Mutations in a nanobody designed against a Brevundimonas winged helix-turn-helix protein

The target was a winged helix-turn-helix domain-containing protein from Brevundimonas, possibly a single domain of it: MASLPSNSSVVAAKEHLLSGNPLTRMEALVLFGCSNLPEVIFELKRDGYHVTKKNVAYAAAMARINQHAVLKPPANLPIREITFTEYRVSQ

The starting nanobody, numbered sequentially along its chain, was: DVQLVESGGGLVQPGGSLRLSCAASESISSVYVLAWYRQGPGEQRELVAVIFRSGRINYADSVKGRFTISRDNAKNMVYLLMSNLRPEDTAVYYCNRGNRRPWGQGTQVTVSS

The predicted pose of the binder on its target:
Amino acid sequence: MASLPSNSSVVAAKEHLLSGNPLTRMEALVLFGCSNLPEVIFELKRDGYHVTKKNVAYAAAMARINQHAVLKPPANLPIREITFTEYRVSQ
Amino acid sequence: DVQLVESGGGLVQPGGSLRLSCAASESISSVYVLAWYRQGPGEQRELVAVIFRSGRINYADSVKGRFTISRDNAKNMVYLLMSNLRPEDTAVYYCNRGNRRPWGQGTQVTVSS
């Protein structure tokens, strides 16, 4: 891997959120390589940003991932019933 | 905290250009994110453009290729150069540190023939 700062994934996830885009843990991991989205959210709140959240289905997050990738879940995964917390910087 | 004051709005014809200015009360060299938002009549406030301390820039799809955000750290200014303006660009424009309260008064841009 190229020599990147140790928090490059955190920076990318922050910039995504600060650009007005929603983000779930699944998207943070798959698209940005960020395994600790709760820490990113904590840092944003500490820095004075208002972050809202709602539950969204796995299928909805998967649809956003699949604009960039090919994610095919196992047939026995109930993707319409499993949910993730979606975060957004708002006001 | 850093206060941001918008100016430079006005009435322009379709296809025209306008530069908005955002004056900061303190140094912006260390400010992580600076952005322009707009709110049209009866609409929610939407992000138009963002510039990060790193120099990365993102634009809303509706303004890509027509608007340019920039920052001048020496003058503590953020700019939005708006070109090829259309009636749907009519809005109050706000400068902000990324959806942080308090919001300024904004500057009105009206695009009308």

All structures and outcomes below were computed, and none was measured in an assay.

The first mutant changed the nanobody's asparagine 99 to leucine. This CDR3 residue had hydrogen-bonded to the backbone of the target's Val89 and rested against Ser90. Predicted affinity improved, and the mutant became the baseline. Leu99 lay against the target's Val89 and Gln91, while the binder's Arg101 gained contacts with His50 and Gln91, and its Tyr32 with Lys14. Nonpolar packing probably served this spot better than the hydrogen bond had.

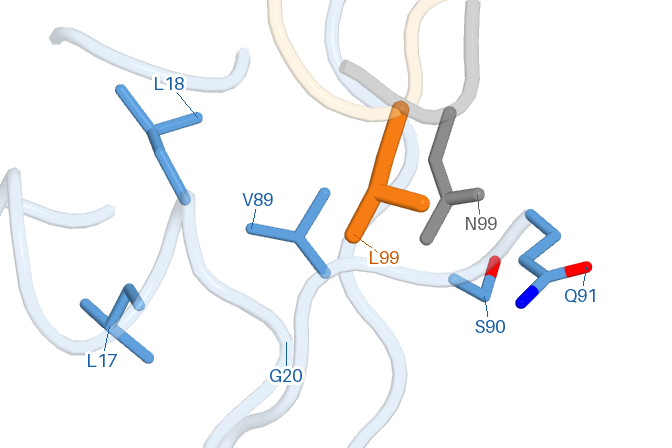
Asparagine 99 to leucine near the target's Val89, Ser90 and Gln91, with the old side chain gray, the new one orange and target residues blue. Dashes in these pictures mark polar contacts in a single prediction; some don't hold up in repeat predictions, and the text doesn't count them.

In CDR2, phenylalanine 52, which lay against the target's Glu15, was changed to histidine. Predicted recognition of the target was better than in the baseline, and the mutation was kept. His52 retained the contact, and the binder's Val33 now reached Glu15 too. The smaller ring may have let the surrounding residues settle closer to the target helix.

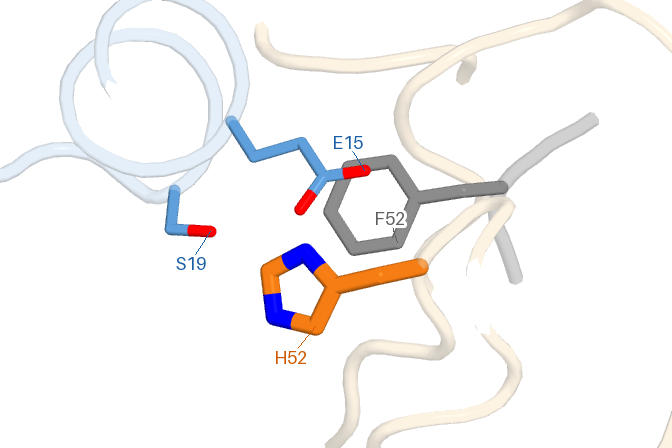
Phenylalanine 52 to histidine beside the target's Glu15 and Ser19.

Glycine 98 to methionine altered a CDR3 residue that only grazed the target's Leu18, Tyr49 and Val89. Modelled binding was greatly reduced, and the baseline stood. No reliable complex emerged, possibly because a long side chain had no room there.

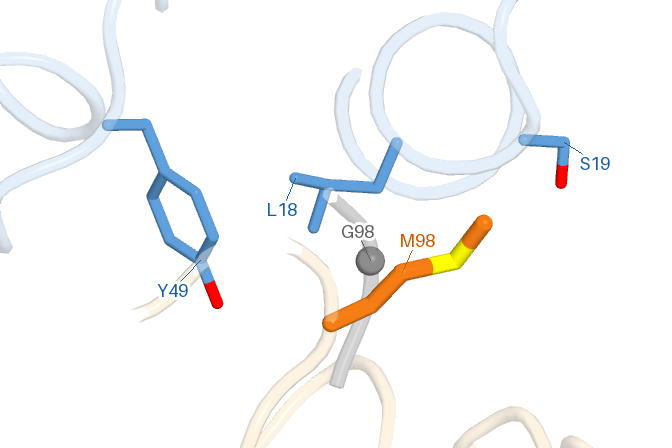
Glycine 98 to methionine near the target's Leu18, Ser19 and Tyr49.

The same lightly contacting position was then changed from glycine 98 to serine. Relative to the baseline, this was predicted to disfavor complex formation strongly, and glycine was retained. Again the binder could not be placed with confidence. Since even a small side chain fared badly, the loop may have needed either very close clearance or a backbone conformation that glycine adopts most easily.

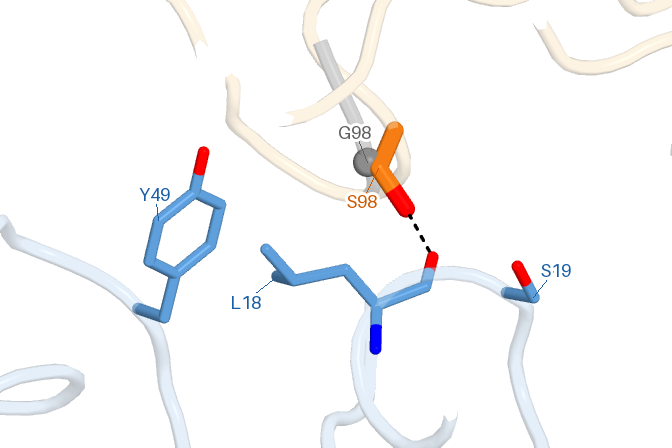
Glycine 98 to serine near the target's Leu18, Ser19 and Tyr49.

Histidine 52, still resting on the target's Glu15, was next changed to leucine. Computed affinity rose, making this the new baseline. Leu52 kept the contact, and the backbone of the binder's Ser54 gained a hydrogen bond to Glu15, although the salt bridge from its Arg56 was lost in this model. A compact aliphatic group may have fitted along the glutamate's methylenes better than either ring, leaving the carboxylate to other partners.

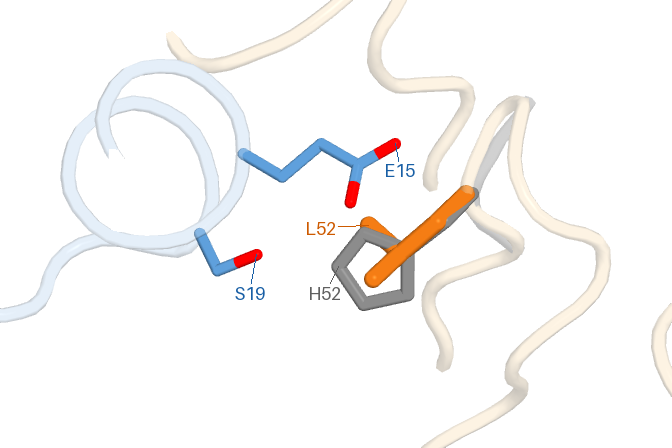
Histidine 52 to leucine beside the target's Glu15 and Ser19.

In CDR1, valine 33, which sat against the target's Leu18, was changed to leucine. The mutant's predicted recognition was far poorer than the baseline's, and it was set aside. Leu33 still touched Leu18, and new contacts formed elsewhere, but the binder's Tyr32 lost Leu18, Leu52 lost Glu15, and Arg45 lost its hydrogen bond to Gln91. The extra bulk probably shifted the nanobody on the helix.

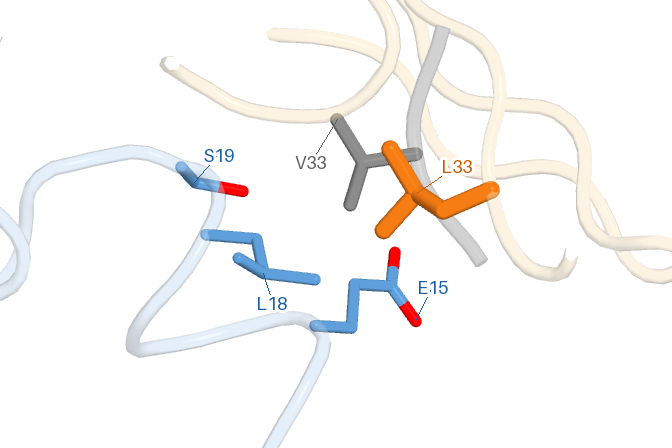
Valine 33 to leucine near the target's Glu15, Leu18 and Ser19.

A double mutant combined valine 33 to alanine, at the same contact with the target's Leu18, and glycine 55 to glutamate, at a CDR2 position with no stable contact. Binding was predicted to improve, and both mutations entered the baseline. Ala33 still met Leu18, while Glu55 made no lasting contact. The binder's Ser54 added a side-chain hydrogen bond to the target's Glu15, and Arg100 lost its contact with Gly48. A smaller residue 33 may have allowed a closer approach, but neither mutation was tested alone.

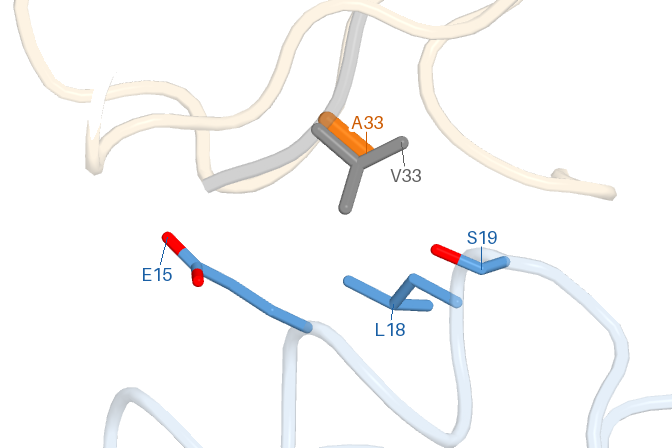
Valine 33 to alanine near the target's Glu15, Leu18 and Ser19.

Tyrosine 32 to glutamine replaced a CDR1 ring that spanned the target's Val11, Lys14 and Leu18. The change appeared strongly to disfavor the modelled complex, and the baseline was unchanged. No dependable binding mode was found. A narrow, polar side chain presumably could not cover successive helical turns as the aromatic ring had.

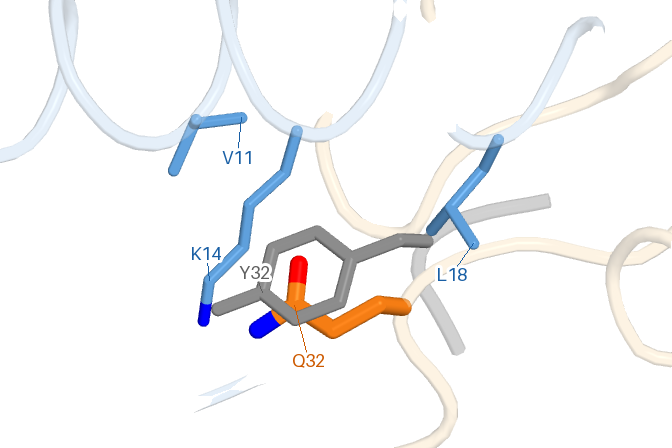
Tyrosine 32 to glutamine beside the target's Val11, Lys14 and Leu18.

Serine 54, whose backbone and side chain both hydrogen-bonded to the target's Glu15, was changed to arginine. Predicted affinity was severely compromised, so serine stayed. Arg54 lost both bonds and merely brushed the target's Ser8, and new hydrogen bonds from the binder's Tyr37 and Arg101 did not compensate. Despite its complementary charge, arginine was probably too long to engage the glutamate from so close.

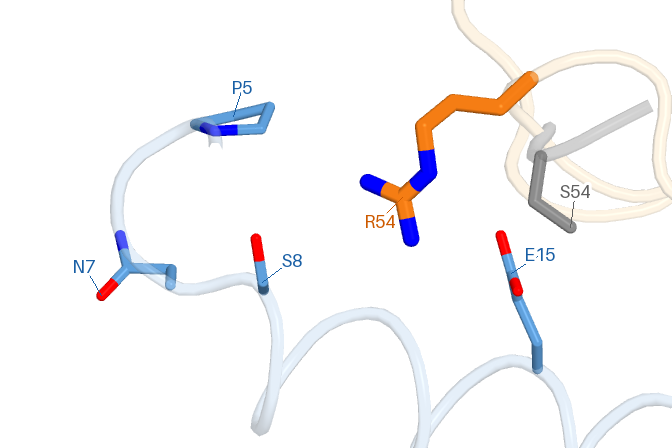
Serine 54 to arginine with the target's Pro5, Asn7, Ser8 and Glu15.

In CDR3, arginine 100 was changed to methionine. The arginine had lain against the target's Tyr49 and hydrogen-bonded to the backbone of Asp47. Computed recognition was about equal to that of the baseline, which was retained. Met100 rested on the target's Gly48 and Tyr49, and the binder's Arg101 gained a hydrogen bond to Ser90. The charge thus seemed dispensable when a long side chain still covered the tyrosine.

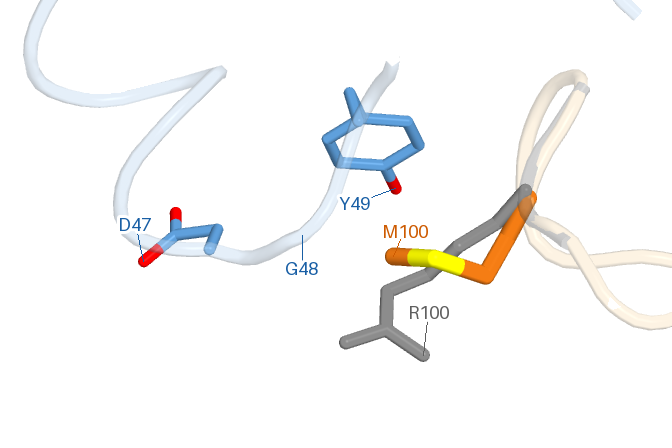
Arginine 100 to methionine near the target's Asp47, Gly48 and Tyr49.

Arginine 56 to lysine was paired with leucine 99 to phenylalanine. In the baseline, Arg56 again formed a salt bridge with the target's Glu15, and Leu99 lay against Val89 and Gln91. Modelled binding fell sharply, and neither mutation was kept. The complex could not be modelled reliably. Lysine's shorter reach or the ring's bulk might have been responsible, and this mutant could not separate them.

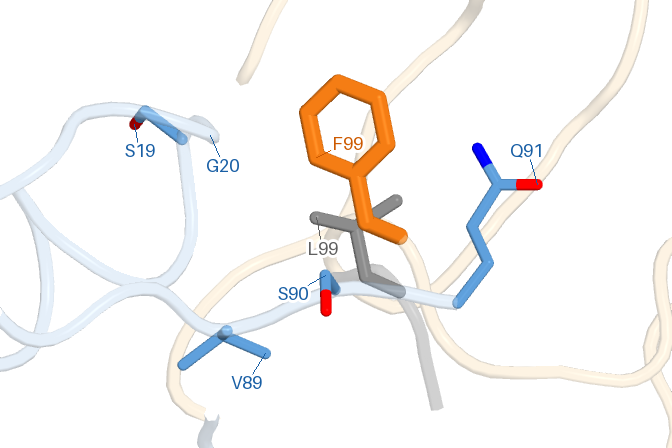
Leucine 99 to phenylalanine near the target's Val89, Ser90 and Gln91.

Another pair changed leucine 52 to phenylalanine, at the contact with the target's Glu15, and leucine 99 to glutamine, at the contact with Val89 and Gln91. Together they were predicted to make complex formation much less favorable, and both leucines remained. Phe52 touched Glu15 and Leu18, but Gln99 kept only Gln91. The binder's Tyr32 lost Val11, and its Arg45 and Arg53 lost backbone hydrogen bonds. A ring at 52 and an amide at 99 had each been bettered earlier, so both may have contributed.

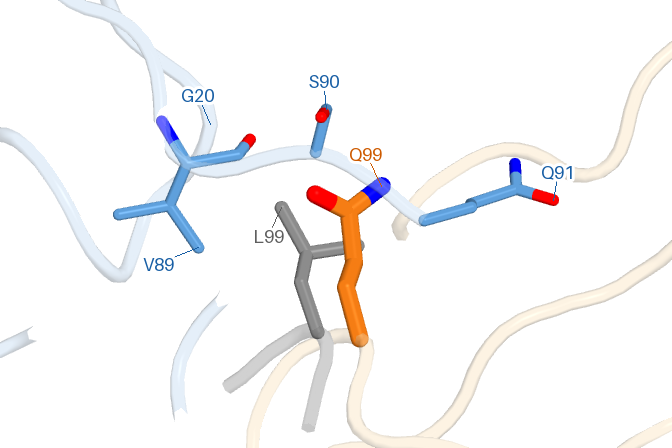
Leucine 99 to glutamine near the target's Val89, Ser90 and Gln91.

Arginine 53, a CDR2 residue that hydrogen-bonded through its backbone to the target's Glu15, was changed to glutamine. Expected affinity dropped steeply, leaving the baseline in place. No credible complex was obtained. The contacts did not explain this, since glutamine offers the same backbone, although the positive charge may have mattered near the glutamate.

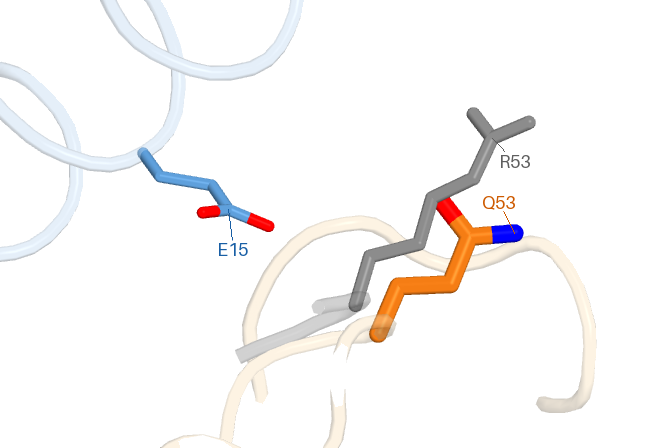
Arginine 53 to glutamine near the target's Glu15, with the mutant superposed on the baseline pose.

Arginine 101 to glutamine altered a CDR3 side chain that lay along the target's His50 and Gln91 and hydrogen-bonded to the Gln91 backbone. Predicted recognition was much poorer than in the baseline, and arginine was kept. Gln101 scarcely reached Gln91, and the binder's Arg45 lost its bond to that residue, though Leu99 gained contact with Ser90. Glutamine probably lacked the length to bridge the two target residues, and perhaps the charge to suit the chain end.

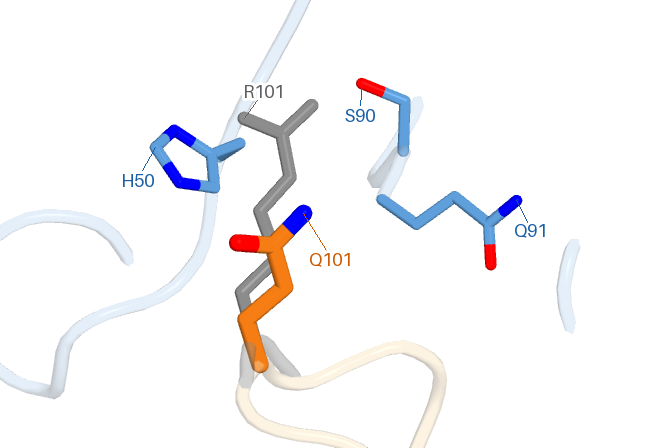
Arginine 101 to glutamine near the target's His50, Ser90 and Gln91.

Arginine 100, with its contacts to the target's Tyr49 and the Asp47 backbone, was then changed to glycine. Computed binding was greatly weakened, and the mutation was dropped. The binder took up no well-defined position. Because methionine had been tolerated, the likely cause was lost packing on Tyr49 or a looser loop, rather than lost charge.

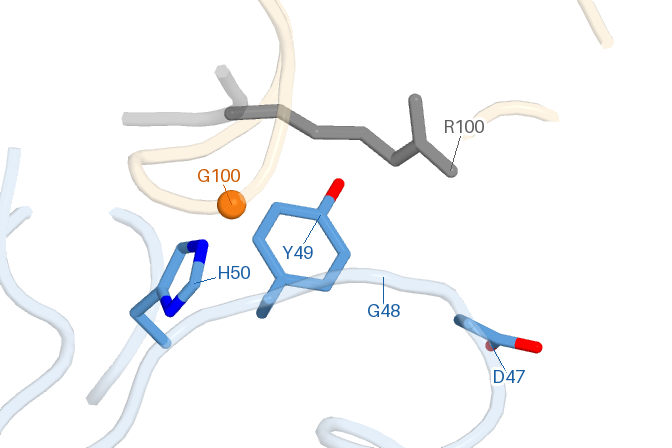
Arginine 100 to glycine near the target's Asp47, Gly48 and Tyr49, with the mutant superposed on the baseline pose.

Leucine 99 to phenylalanine was also made alone, at the contact with the target's Val89 and Gln91. Relative to the baseline, it was predicted to disfavor the complex heavily, and leucine stayed. Phe99 touched Gln91 but not Val89, and the binder's Arg101 lost His50. The rigid ring seemed to fit poorly despite being nonpolar. This mutation could have accounted for the earlier double mutant's decline, leaving the effect of lysine 56 unknown.

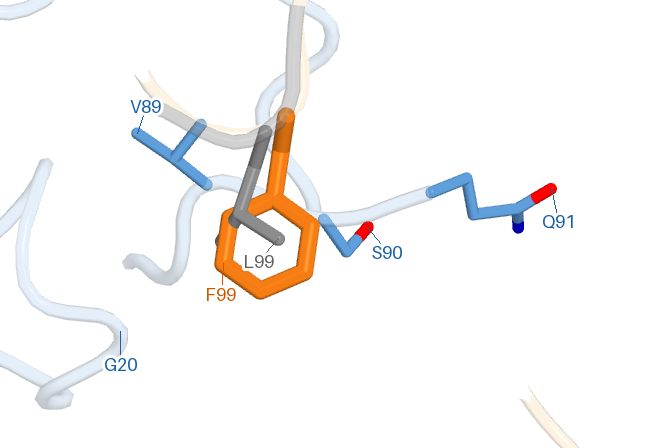
Leucine 99 to phenylalanine near the target's Gly20, Val89, Ser90 and Gln91.

Glycine 98 to asparagine was combined with arginine 101 to serine. The glycine had skimmed the target's Leu18, Tyr49 and Val89, and the arginine had engaged His50 and Gln91. Predicted affinity was far lower, and the baseline held. No trustworthy complex emerged. Other replacements at each position had been costly, so either mutation might have sufficed.

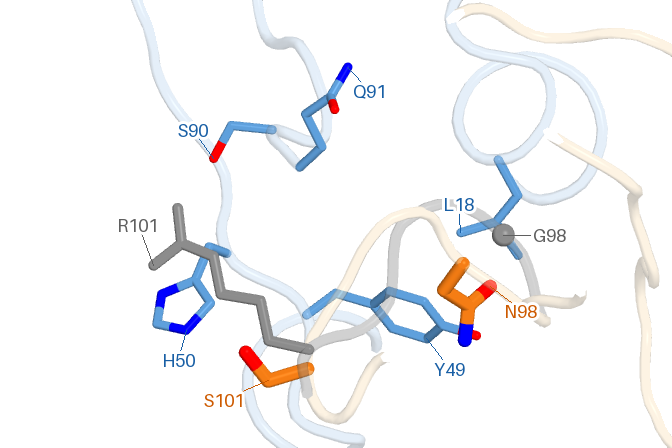
Glycine 98 to asparagine and arginine 101 to serine near the target's Leu18, Tyr49, His50 and Gln91, superposed on the baseline pose.

The best design overall carried valine 33 to alanine, phenylalanine 52 to leucine, glycine 55 to glutamate and asparagine 99 to leucine. It was predicted to bind far better than the starting nanobody, with moderate confidence in the modelled interface. Its sequence was: DVQLVESGGGLVQPGGSLRLSCAASESISSVYALAWYRQGPGEQRELVAVILRSERINYADSVKGRFTISRDNAKNMVYLLMSNLRPEDTAVYYCNRGLRRPWGQGTQVTVSS

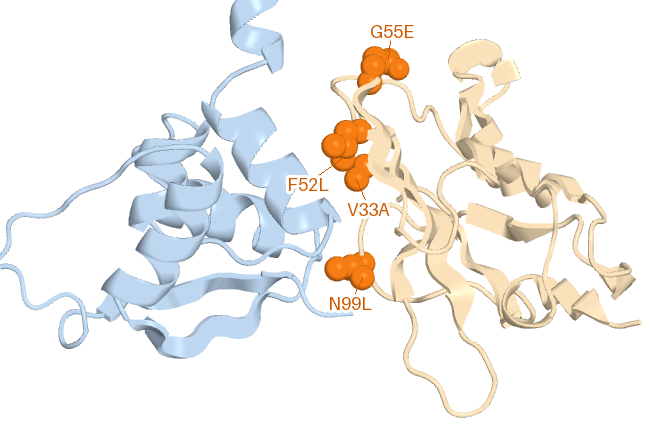
The final complex, with the target pale blue, the binder pale orange and the side chains differing from the start as orange spheres.

The predictions favored a binder that held two regions of the target. On the helix bearing Val11, Lys14, Glu15 and Leu18, they favored an aromatic ring at binder position 32, a small residue at 33 and leucine at 52, with Arg53, a short hydrogen-bonding Ser54 and Arg56 gathered around the target's Glu15. On the surface formed by the target's Tyr49, His50, Val89 and Gln91, they favored glycine at binder position 98, leucine at 99, a long side chain at 100, whether arginine or methionine, and arginine at 101. Backbone hydrogen bonds from the binder's Arg97 and Arg45, and packing by its Trp103, supported this second region but were not tested. The models argued against added bulk at 33, 54 and 98, rings at 52 and 99, glutamine at 32, 53 and 101, and removal of the side chain at 100.